Target, the Phage-Barnase-EndoU-ColicinE5/D-RelE like nuclease 2 domain-containing protein from Cyanophyceae: MTDTVNSLNGIPIRLPDERWQHIIQRHADIADRKDLVLGAIAAPERLLAGNEGALMAIQTLEIGKWLVVIYKETQQDGFVVTAFSTRKANSLNRRQQLWL

Starting nanobody, numbered sequentially rather than by an antibody scheme: QVQLQESGGGLVQAGGSLRLSCAASGGISSLVAMAWFRQAPGKAREFAAGIRLDDGSTDYEDSVKGRFTISRDNAKNTMYLQMNSLKPEDTAVYYCAAKSLIYSEEYGNRIYYIYWGKGTQVTVSS

The predicted pose of the binder on its target:
């Protein structure tokens, strides 16, 4: 089964079950937040430039803690690369902001 | 729910100007930002210009910087896009977008949501 959400650019971004299981195996603290991961792609608080053309959708989880969703898109489709939480604001703030 | 209504689109010669308007109504107190996106034929919808409602700061996609100006009239809850020095590659459907911060009972926390208008066509002829 594969969840899909449209990005800000109207592009369907896929999150296959196998990818999600891989993500939560490494980042168990977001295992119950799949809907928030998908929601951040559709309506991010901030959108940042990632490595190798990836996009980083940011959503506040709590004061001082953010959800980061890394995804790629083309003109036709896209997919989630990974997602995790972080308290490291400096890493995020150094990145180019694509929309706020 | 927030409703967005665009206006001001049309046909214009290259080098000309248009002014787009987006009127916001409904539950607008939760809005934190507004923006214009555009979608050219055969392409994905792309950010063009945005404005934050708390401090009025703006951001622009590189290809429109210096030609497009976003502004807002708080009294009318209306955002504008002044488009000058228009080029054929600016031809697109222009969508108003409004970002809100709303409370989610499911999450017990605030989440972001984006409302979209229906779009207005801008056509720039050579």
């Amino acid at each position: 089964m594969t969840d899909t959400v449209n990005s800000l650019n109207g592009i369907p971004i896929r999150l296959p079950d196998e990818r999600w299981q891989h993500i939560i195996q490494r980042h168990a603290d977001i295992a119950d937040r799949k809907d928030l991961v998908l929601g951040a792609i559709a309506a991010p608080e901030r959108l940042l430039a990632g490595n190798e053309g990836a996009l980083m959708a940011i959503q506040t989880l709590e004061i001082g803690k953010w959800l980061v969703v890394i995804y790629k898109e083309t003109q036709q489709d896209g997919f989630v690369v990974t997602a995790f939480s972080t308290r490291k604001a400096n890493s995020l703030n150094r990145r180019q902001q694509l929309w706020l | 729910q927030v409703q967005l209504q665009e206006s001001g689109g049309g046909l214009v010669q290259a080098g000309g100007s248009l002014r787009l308007s987006c009127a916001a109504s409904g539950g607008i107190s939760s809005l934190v930002a507004m923006a214009w996106f555009r979608q050219a034929p055969g392409k994905a919808r792309e950010f063009a210009a945005g404005i934050r409602l708390d401090d009025g700061s703006t951001d622009y996609e590189d290809s429109v910087k210096g030609r497009f100006t976003i502004s807002r009239d708080n009294a009318k809850n209306t955002m504008y896009l002044q488009m000058n020095s228009l080029k054929p590659e600016d031809t697109a459907v222009y969508y108003c977008a409004a970002k809100s911060l709303i409370y989610s009972e499911e999450y017990g926390n605030r989440i972001y949501y984006i409302y979209w208008g229906k779009g207005t066509q801008v056509t720039v002829s050579s």

All structures and outcomes here were computed, and none was confirmed by experiment.

## Variant 1

The binder received aspartate in place of Arg52, glycine in place of Tyr107 and histidine in place of Tyr112. Arg52, in CDR2, had rested against target Leu100. In CDR3, Tyr107 had covered target Asp35 and Leu36, and Tyr112 target Ala43, Glu45 and Gln59. Predicted affinity fell sharply. No reliable complex emerged, perhaps because smaller side chains left these patches uncovered.

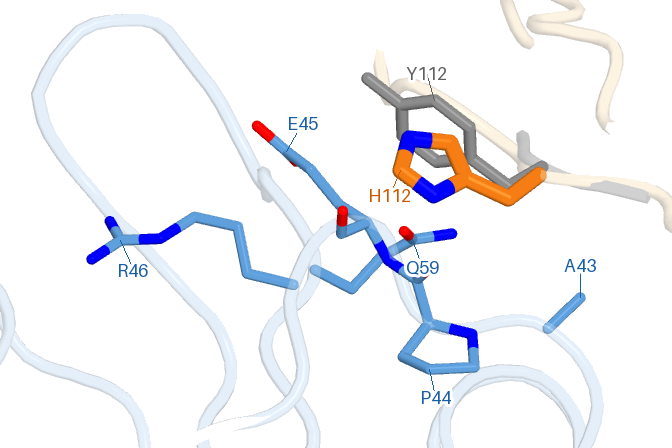
Histidine (orange) in place of Tyr112 (gray), overlaid on the earlier pose near target Ala43, Glu45 and Gln59 (blue). Each close-up shows one of several predicted models, with close polar atoms joined by dashes; the text follows the consensus of the predictions, so the two can differ.

## Variant 2

The same starting positions took methionine in place of Arg52, leucine in place of Tyr107 and tryptophan in place of Tyr112. This too was a far poorer predicted binder. It lacked a dependable pose, suggesting that hydrophobic bulk alone was insufficient.

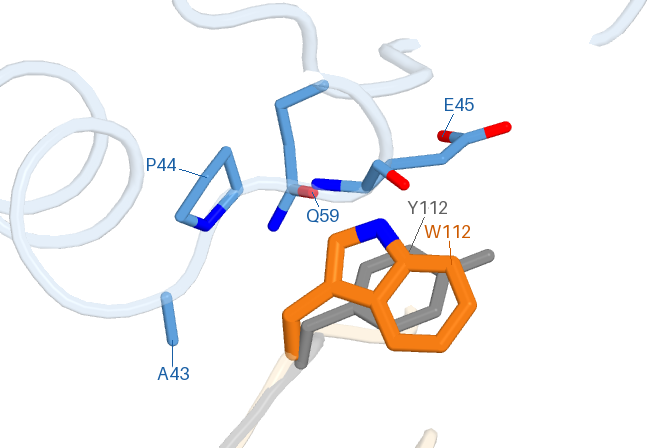
Tryptophan in place of Tyr112, overlaid on the earlier pose near target Ala43 and Glu45.

## Variant 3

The mutations were phenylalanine in place of Arg52, histidine in place of Tyr107 and tyrosine in place of Ile114, which had touched target Ala43 and Trp99. The calculation strongly disfavored them. The binder's placement was uncertain, leaving the cause unresolved.

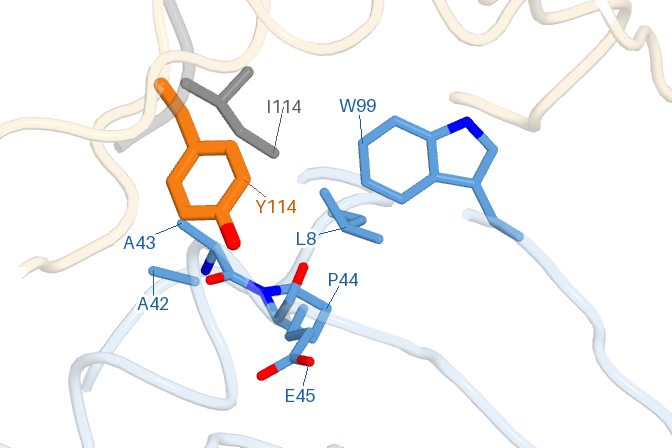
Tyrosine in place of Ile114, overlaid on the earlier pose near target Ala43 and Trp99.

## Variant 4

CDR3 took arginine in place of Glu106, glutamate in place of Tyr113 and methionine in place of Ile114. Glu106 had sat near the like-charged target Asp35, while Tyr113 had grazed target Ala43. Predicted affinity rose greatly, making this the best design so far. Arg106 formed a salt bridge with target Asp35, Glu113 remained peripheral, and Met114 reached target Leu8 as well as Ala43 and Trp99. Relieved repulsion and fuller hydrophobic packing may both have helped.

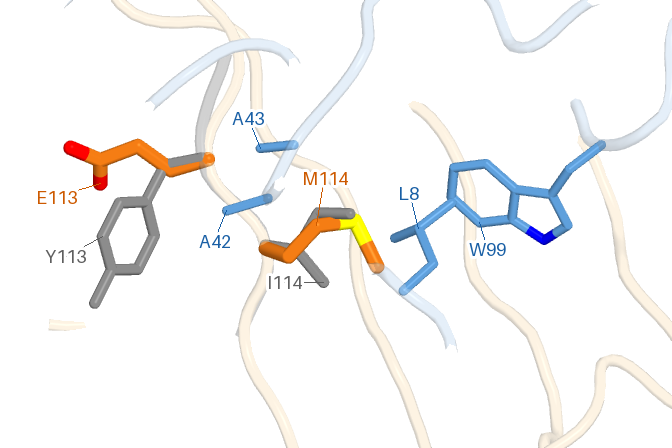
Methionine in place of Ile114 and glutamate in place of Tyr113, near target Leu8, Ala43 and Trp99.

## Variant 5

The new best design received leucine in place of Ala33 and phenylalanine in place of Arg52. Ala33, in CDR1, had brushed target Leu100, whose backbone was hydrogen-bonded to Arg52. The pair was predicted to be strongly deleterious. No credible pose resulted; crowding or the loss of arginine could have been responsible.

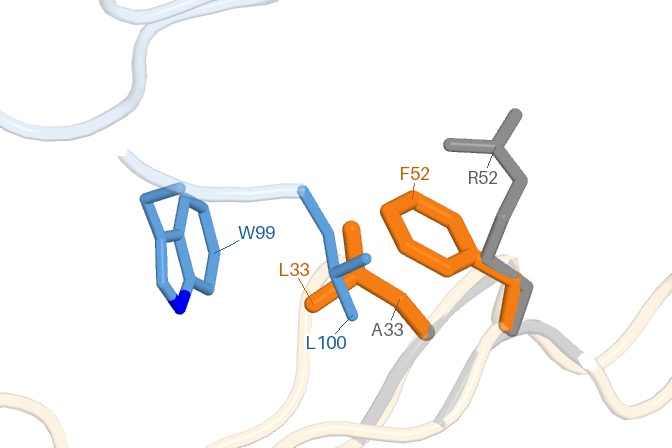
Phenylalanine in place of Arg52 and leucine in place of Ala33, overlaid on the earlier pose near target Leu100.

## Variant 6

This variant had valine in place of Ile51, at the edge of target Leu100, and phenylalanine in place of Tyr107, which had hydrogen-bonded to the backbone of target Leu36. The predicted effect was neutral, and neither was kept. Val51 stayed marginal and Phe107 leaned on target Asp35, suggesting the tyrosine hydroxyl was dispensable.

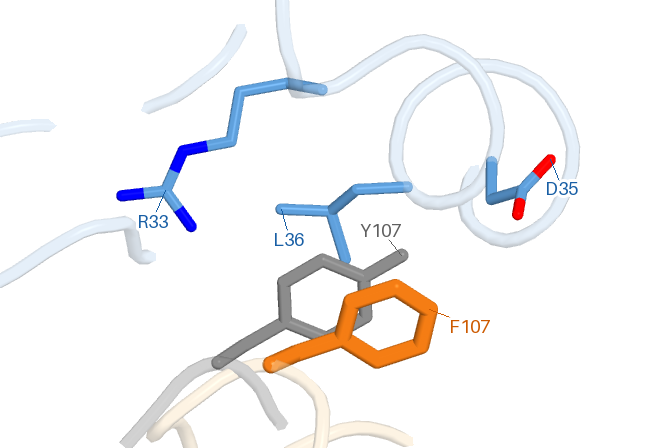
Phenylalanine in place of Tyr107, beside target Asp35 and Leu36.

## Variant 7

CDR3 received arginine in place of Tyr107, aspartate in place of Asn109 and lysine in place of Tyr112. The old residues had engaged target Leu36, the Thr60 backbone, and Ala43 and Glu45, respectively. Predicted affinity was much lower. Lys112 hydrogen-bonded to target Ala43 and Gln59, but Arg107 lost steady contact and Asp109 only skimmed target Leu61. Aspartate lacks asparagine's hydrogen-bond-donating amide, which may have contributed.

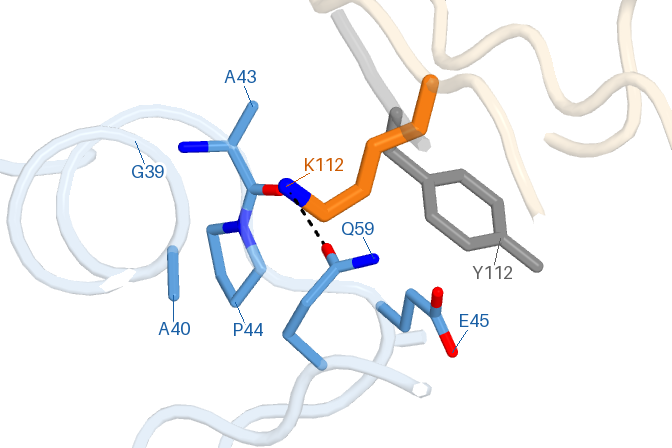
Lysine in place of Tyr112, near target Ala43, Glu45 and Gln59.

## Variant 8

Phenylalanine went in place of both Tyr107, on target Leu36, and Tyr112, on target Ala43 and Glu45. Predicted affinity was essentially unchanged, and the tyrosines stayed. Both new rings retained that packing, so the rings probably mattered more than the hydroxyls.

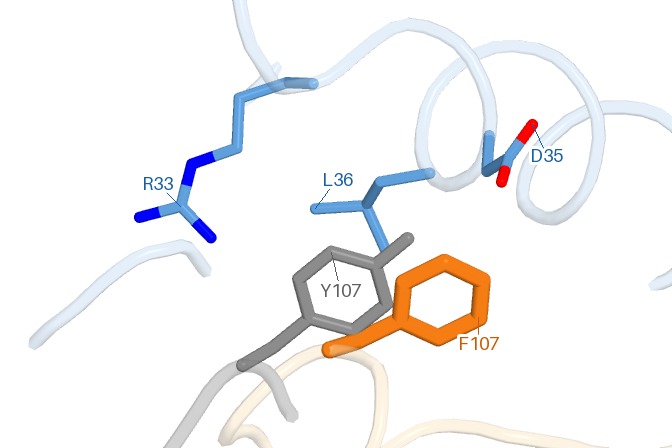
Phenylalanine in place of Tyr107, near target Arg33, Asp35 and Leu36.

## Variant 9

CDR1 took isoleucine in place of Leu31, which had no stable target contact, and valine in place of Ala35, which had touched target Trp99. The calculation favored the pair, and it became the best design so far. Ile31 made no lasting contact either, while Val35 settled against target Leu100. That hydrophobic fit may have outweighed lost hydrogen bonds to target Pro44 and Gln59.

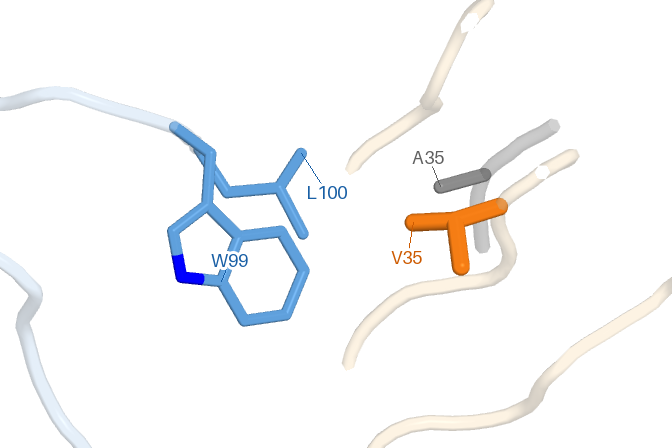
Valine in place of Ala35, beside target Trp99 and Leu100.

## Variant 10

The mutations were leucine in place of Ile51, tyrosine in place of Arg52 and tyrosine in place of Arg110. Ile51 had now been clear of the target, Arg52 bonded to its Leu100 backbone, and Arg110 just touching its Gln59. The result was a poorer predicted binder. Only Tyr52 made steady contact, and its packing on target Leu100 perhaps substituted poorly for arginine.

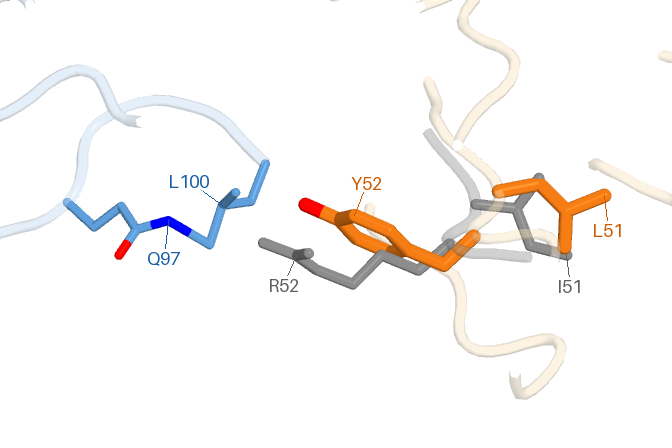
Tyrosine in place of Arg52 and leucine in place of Ile51, near target Gln97 and Leu100.

## Variant 11

Tyrosine in place of Arg110 returned, with glutamine in place of Asp59, a CDR2 residue grazing target Leu100. They were predicted to be neutral and were dropped. Binder Gln59 lay against target Leu100 and the Tyr110 backbone bonded to target Gln59, possibly offsetting Arg52's lost hydrogen bond.

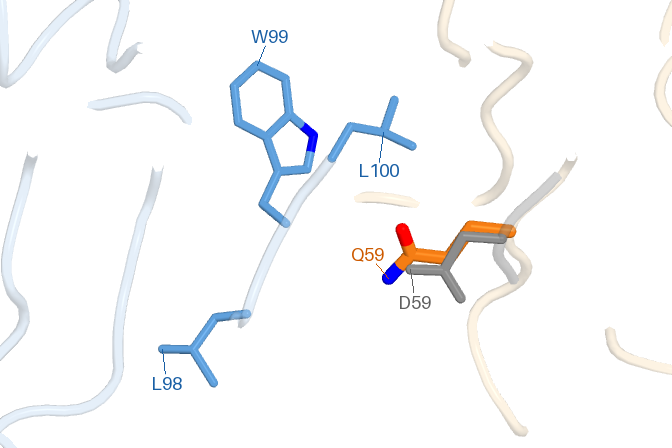
Glutamine in place of Asp59, near target Trp99 and Leu100.

## Variant 12

The binder took isoleucine in place of Val35 and proline in place of Arg52, both at target Leu100, plus aspartate in place of Tyr112, on target Ala43 and Glu45. Predicted affinity dropped steeply. No trustworthy complex formed; proline may have distorted CDR2, or aspartate been repelled by target Glu45.

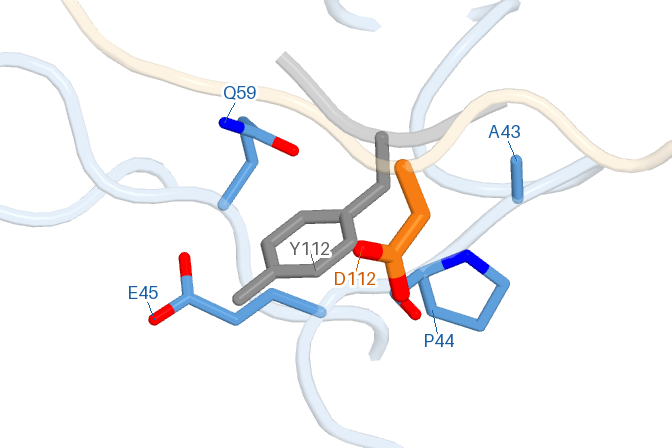
Aspartate in place of Tyr112, overlaid on the earlier pose near target Ala43 and Glu45.

## Variant 13

This variant combined methionine in place of the noncontacting Ile51, glutamine in place of Tyr112 and valine in place of Met114, which had spanned target Leu8, Ala43 and Trp99. It was heavily disfavored by the calculation. Met51 only brushed target Leu100, Gln112 still covered target Ala43 and Glu45, and Val114 fell short of target Leu8. Losing that reach or the aromatic ring were plausible causes.

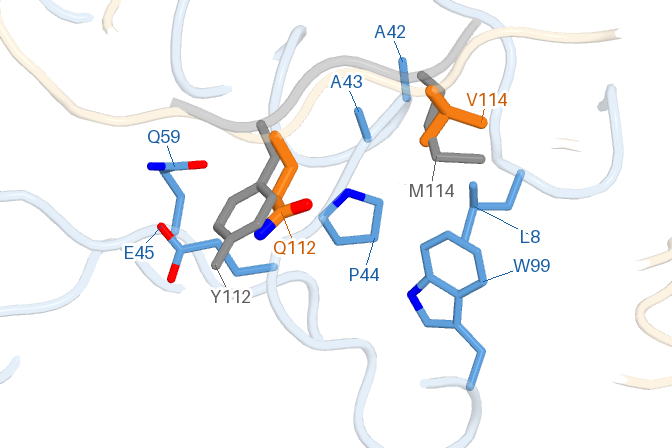
Valine in place of Met114 and glutamine in place of Tyr112, near target Leu8, Ala43, Glu45 and Trp99.

## Variant 14

The mutations were methionine in place of Ala33, phenylalanine in place of Glu113 and alanine in place of Met114. The first two positions had skimmed target Leu100 and Ala43, respectively. Predicted affinity was far lower. Met33 met target Leu100 while Val35 and Arg52 lost their hold there, and Phe113 stayed peripheral. Ala114 gave up target Leu8 and Trp99, probably leaving a hydrophobic gap.

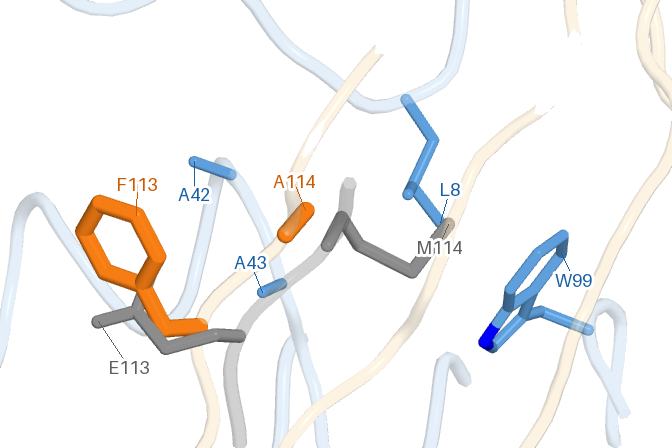
Alanine in place of Met114 and phenylalanine in place of Glu113, near target Leu8, Ala43 and Trp99.

## Variant 15

Glutamine in place of Asp59, at the edge of target Leu100, was paired with alanine in place of Leu101, a CDR3 residue without steady contact. This was predicted to be beneficial and became the best design so far. Binder Gln59 lightly touched target Gln97 through Leu100, and Ala101 stayed clear. Hydrogen bonds to target Pro44 and Gln59 returned, although Arg52's was lost. Since the same glutamine appeared in a neutral variant, the gain may have involved CDR3 resettling.

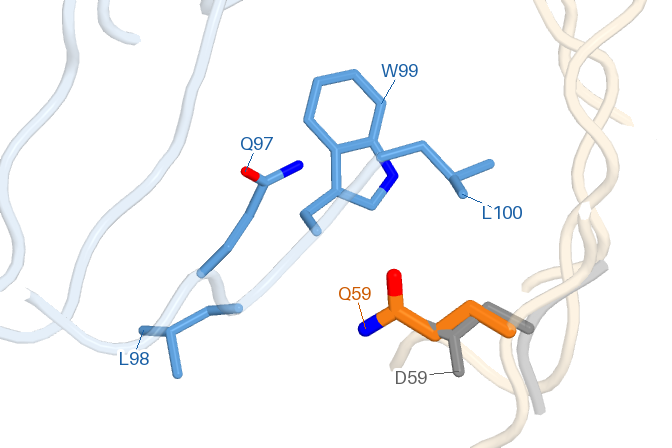
Glutamine in place of Asp59, alongside target Gln97 through Leu100.

## Variant 16

The binder received histidine in place of its new Gln59 and arginine in place of Lys99, which had lain on target Trp99 and bonded to the backbone of target Pro44, Glu45 and Leu100. Predicted affinity held steady, and neither was adopted. His59 rested on target Leu100, while Arg99 kept lysine's contacts apart from the Leu100 bond. Either long, positive side chain apparently fitted.

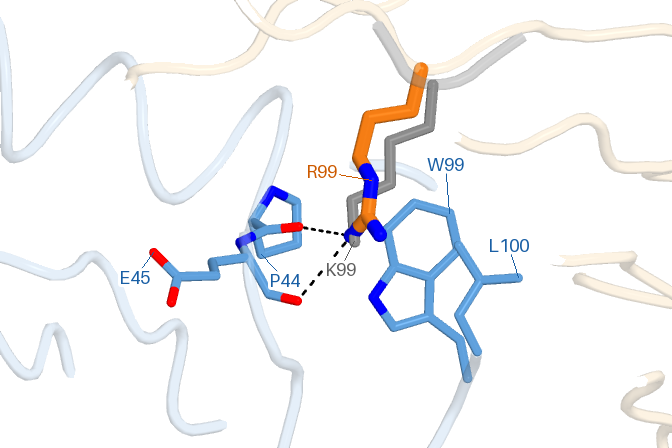
Arginine in place of Lys99, near target Pro44, Glu45, Trp99 and Leu100.

## Variant 17

CDR3 took methionine in place of Ile111, which had grazed target Leu36 and Gln59, and phenylalanine in place of Tyr112, on target Ala43 and Glu45. Predicted affinity fell. Phe112 kept its packing, while Met111 pressed on target Leu36 and Tyr107's hydrogen bond shifted from there to target Asp35. Because Phe112 had been tolerated earlier, methionine was the likelier cause.

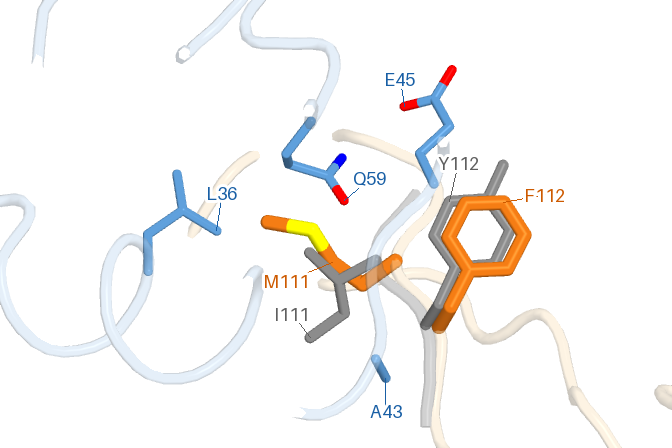
Phenylalanine in place of Tyr112 and methionine in place of Ile111, near target Leu36, Ala43 and Glu45.

## What the predictions favor

Variant 15 was best overall, a far better predicted binder than the start, carrying Ile31, Val35, Gln59, Ala101, Arg106, Glu113 and Met114: QVQLQESGGGLVQAGGSLRLSCAASGGISSIVAMVWFRQAPGKAREFAAGIRLDDGSTQYEDSVKGRFTISRDNAKNTMYLQMNSLKPEDTAVYYCAAKSAIYSERYGNRIYEMYWGKGTQVTVSS

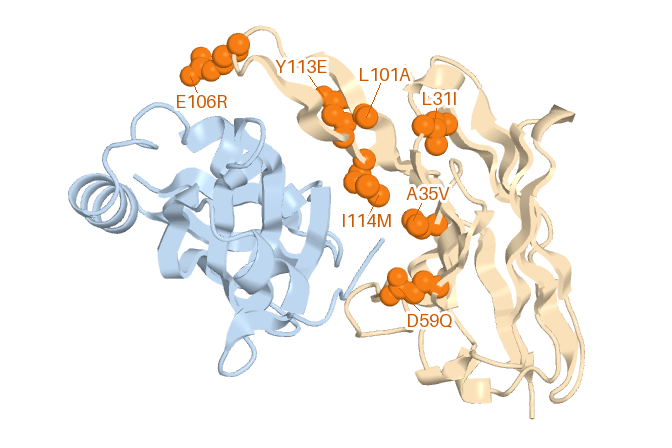
The final complex, with the target pale blue, the binder pale orange and mutated side chains as orange spheres.

The predictions favored hydrophobic cover for target Leu8, Ala43, Trp99 and Leu100, supplied by binder Met114 and Val35 alongside framework Phe37 and Phe47. Framework Ala44 and Arg45, never varied, held target Ile11 and Gln75, and Leu8 and Asn9, respectively.

In CDR3, they favored tyrosine or phenylalanine at 107 and 112, over target Leu36 and the Ala43–Glu45 patch. Exposed target backbone suited hydrogen-bond donors: lysine or arginine at binder 99 for Pro44 and Glu45, and Asn109 for Thr60 and Leu61. Arginine at 106 appeared preferable to an acid near target Asp35, though its salt bridge was not among the final design's main contacts.

Judging only from combined mutations, the predictions argued against shrinking binder Met114, enlarging Ala33, replacing Arg52, putting methionine at 111, or using nonaromatic side chains at 107 and 112.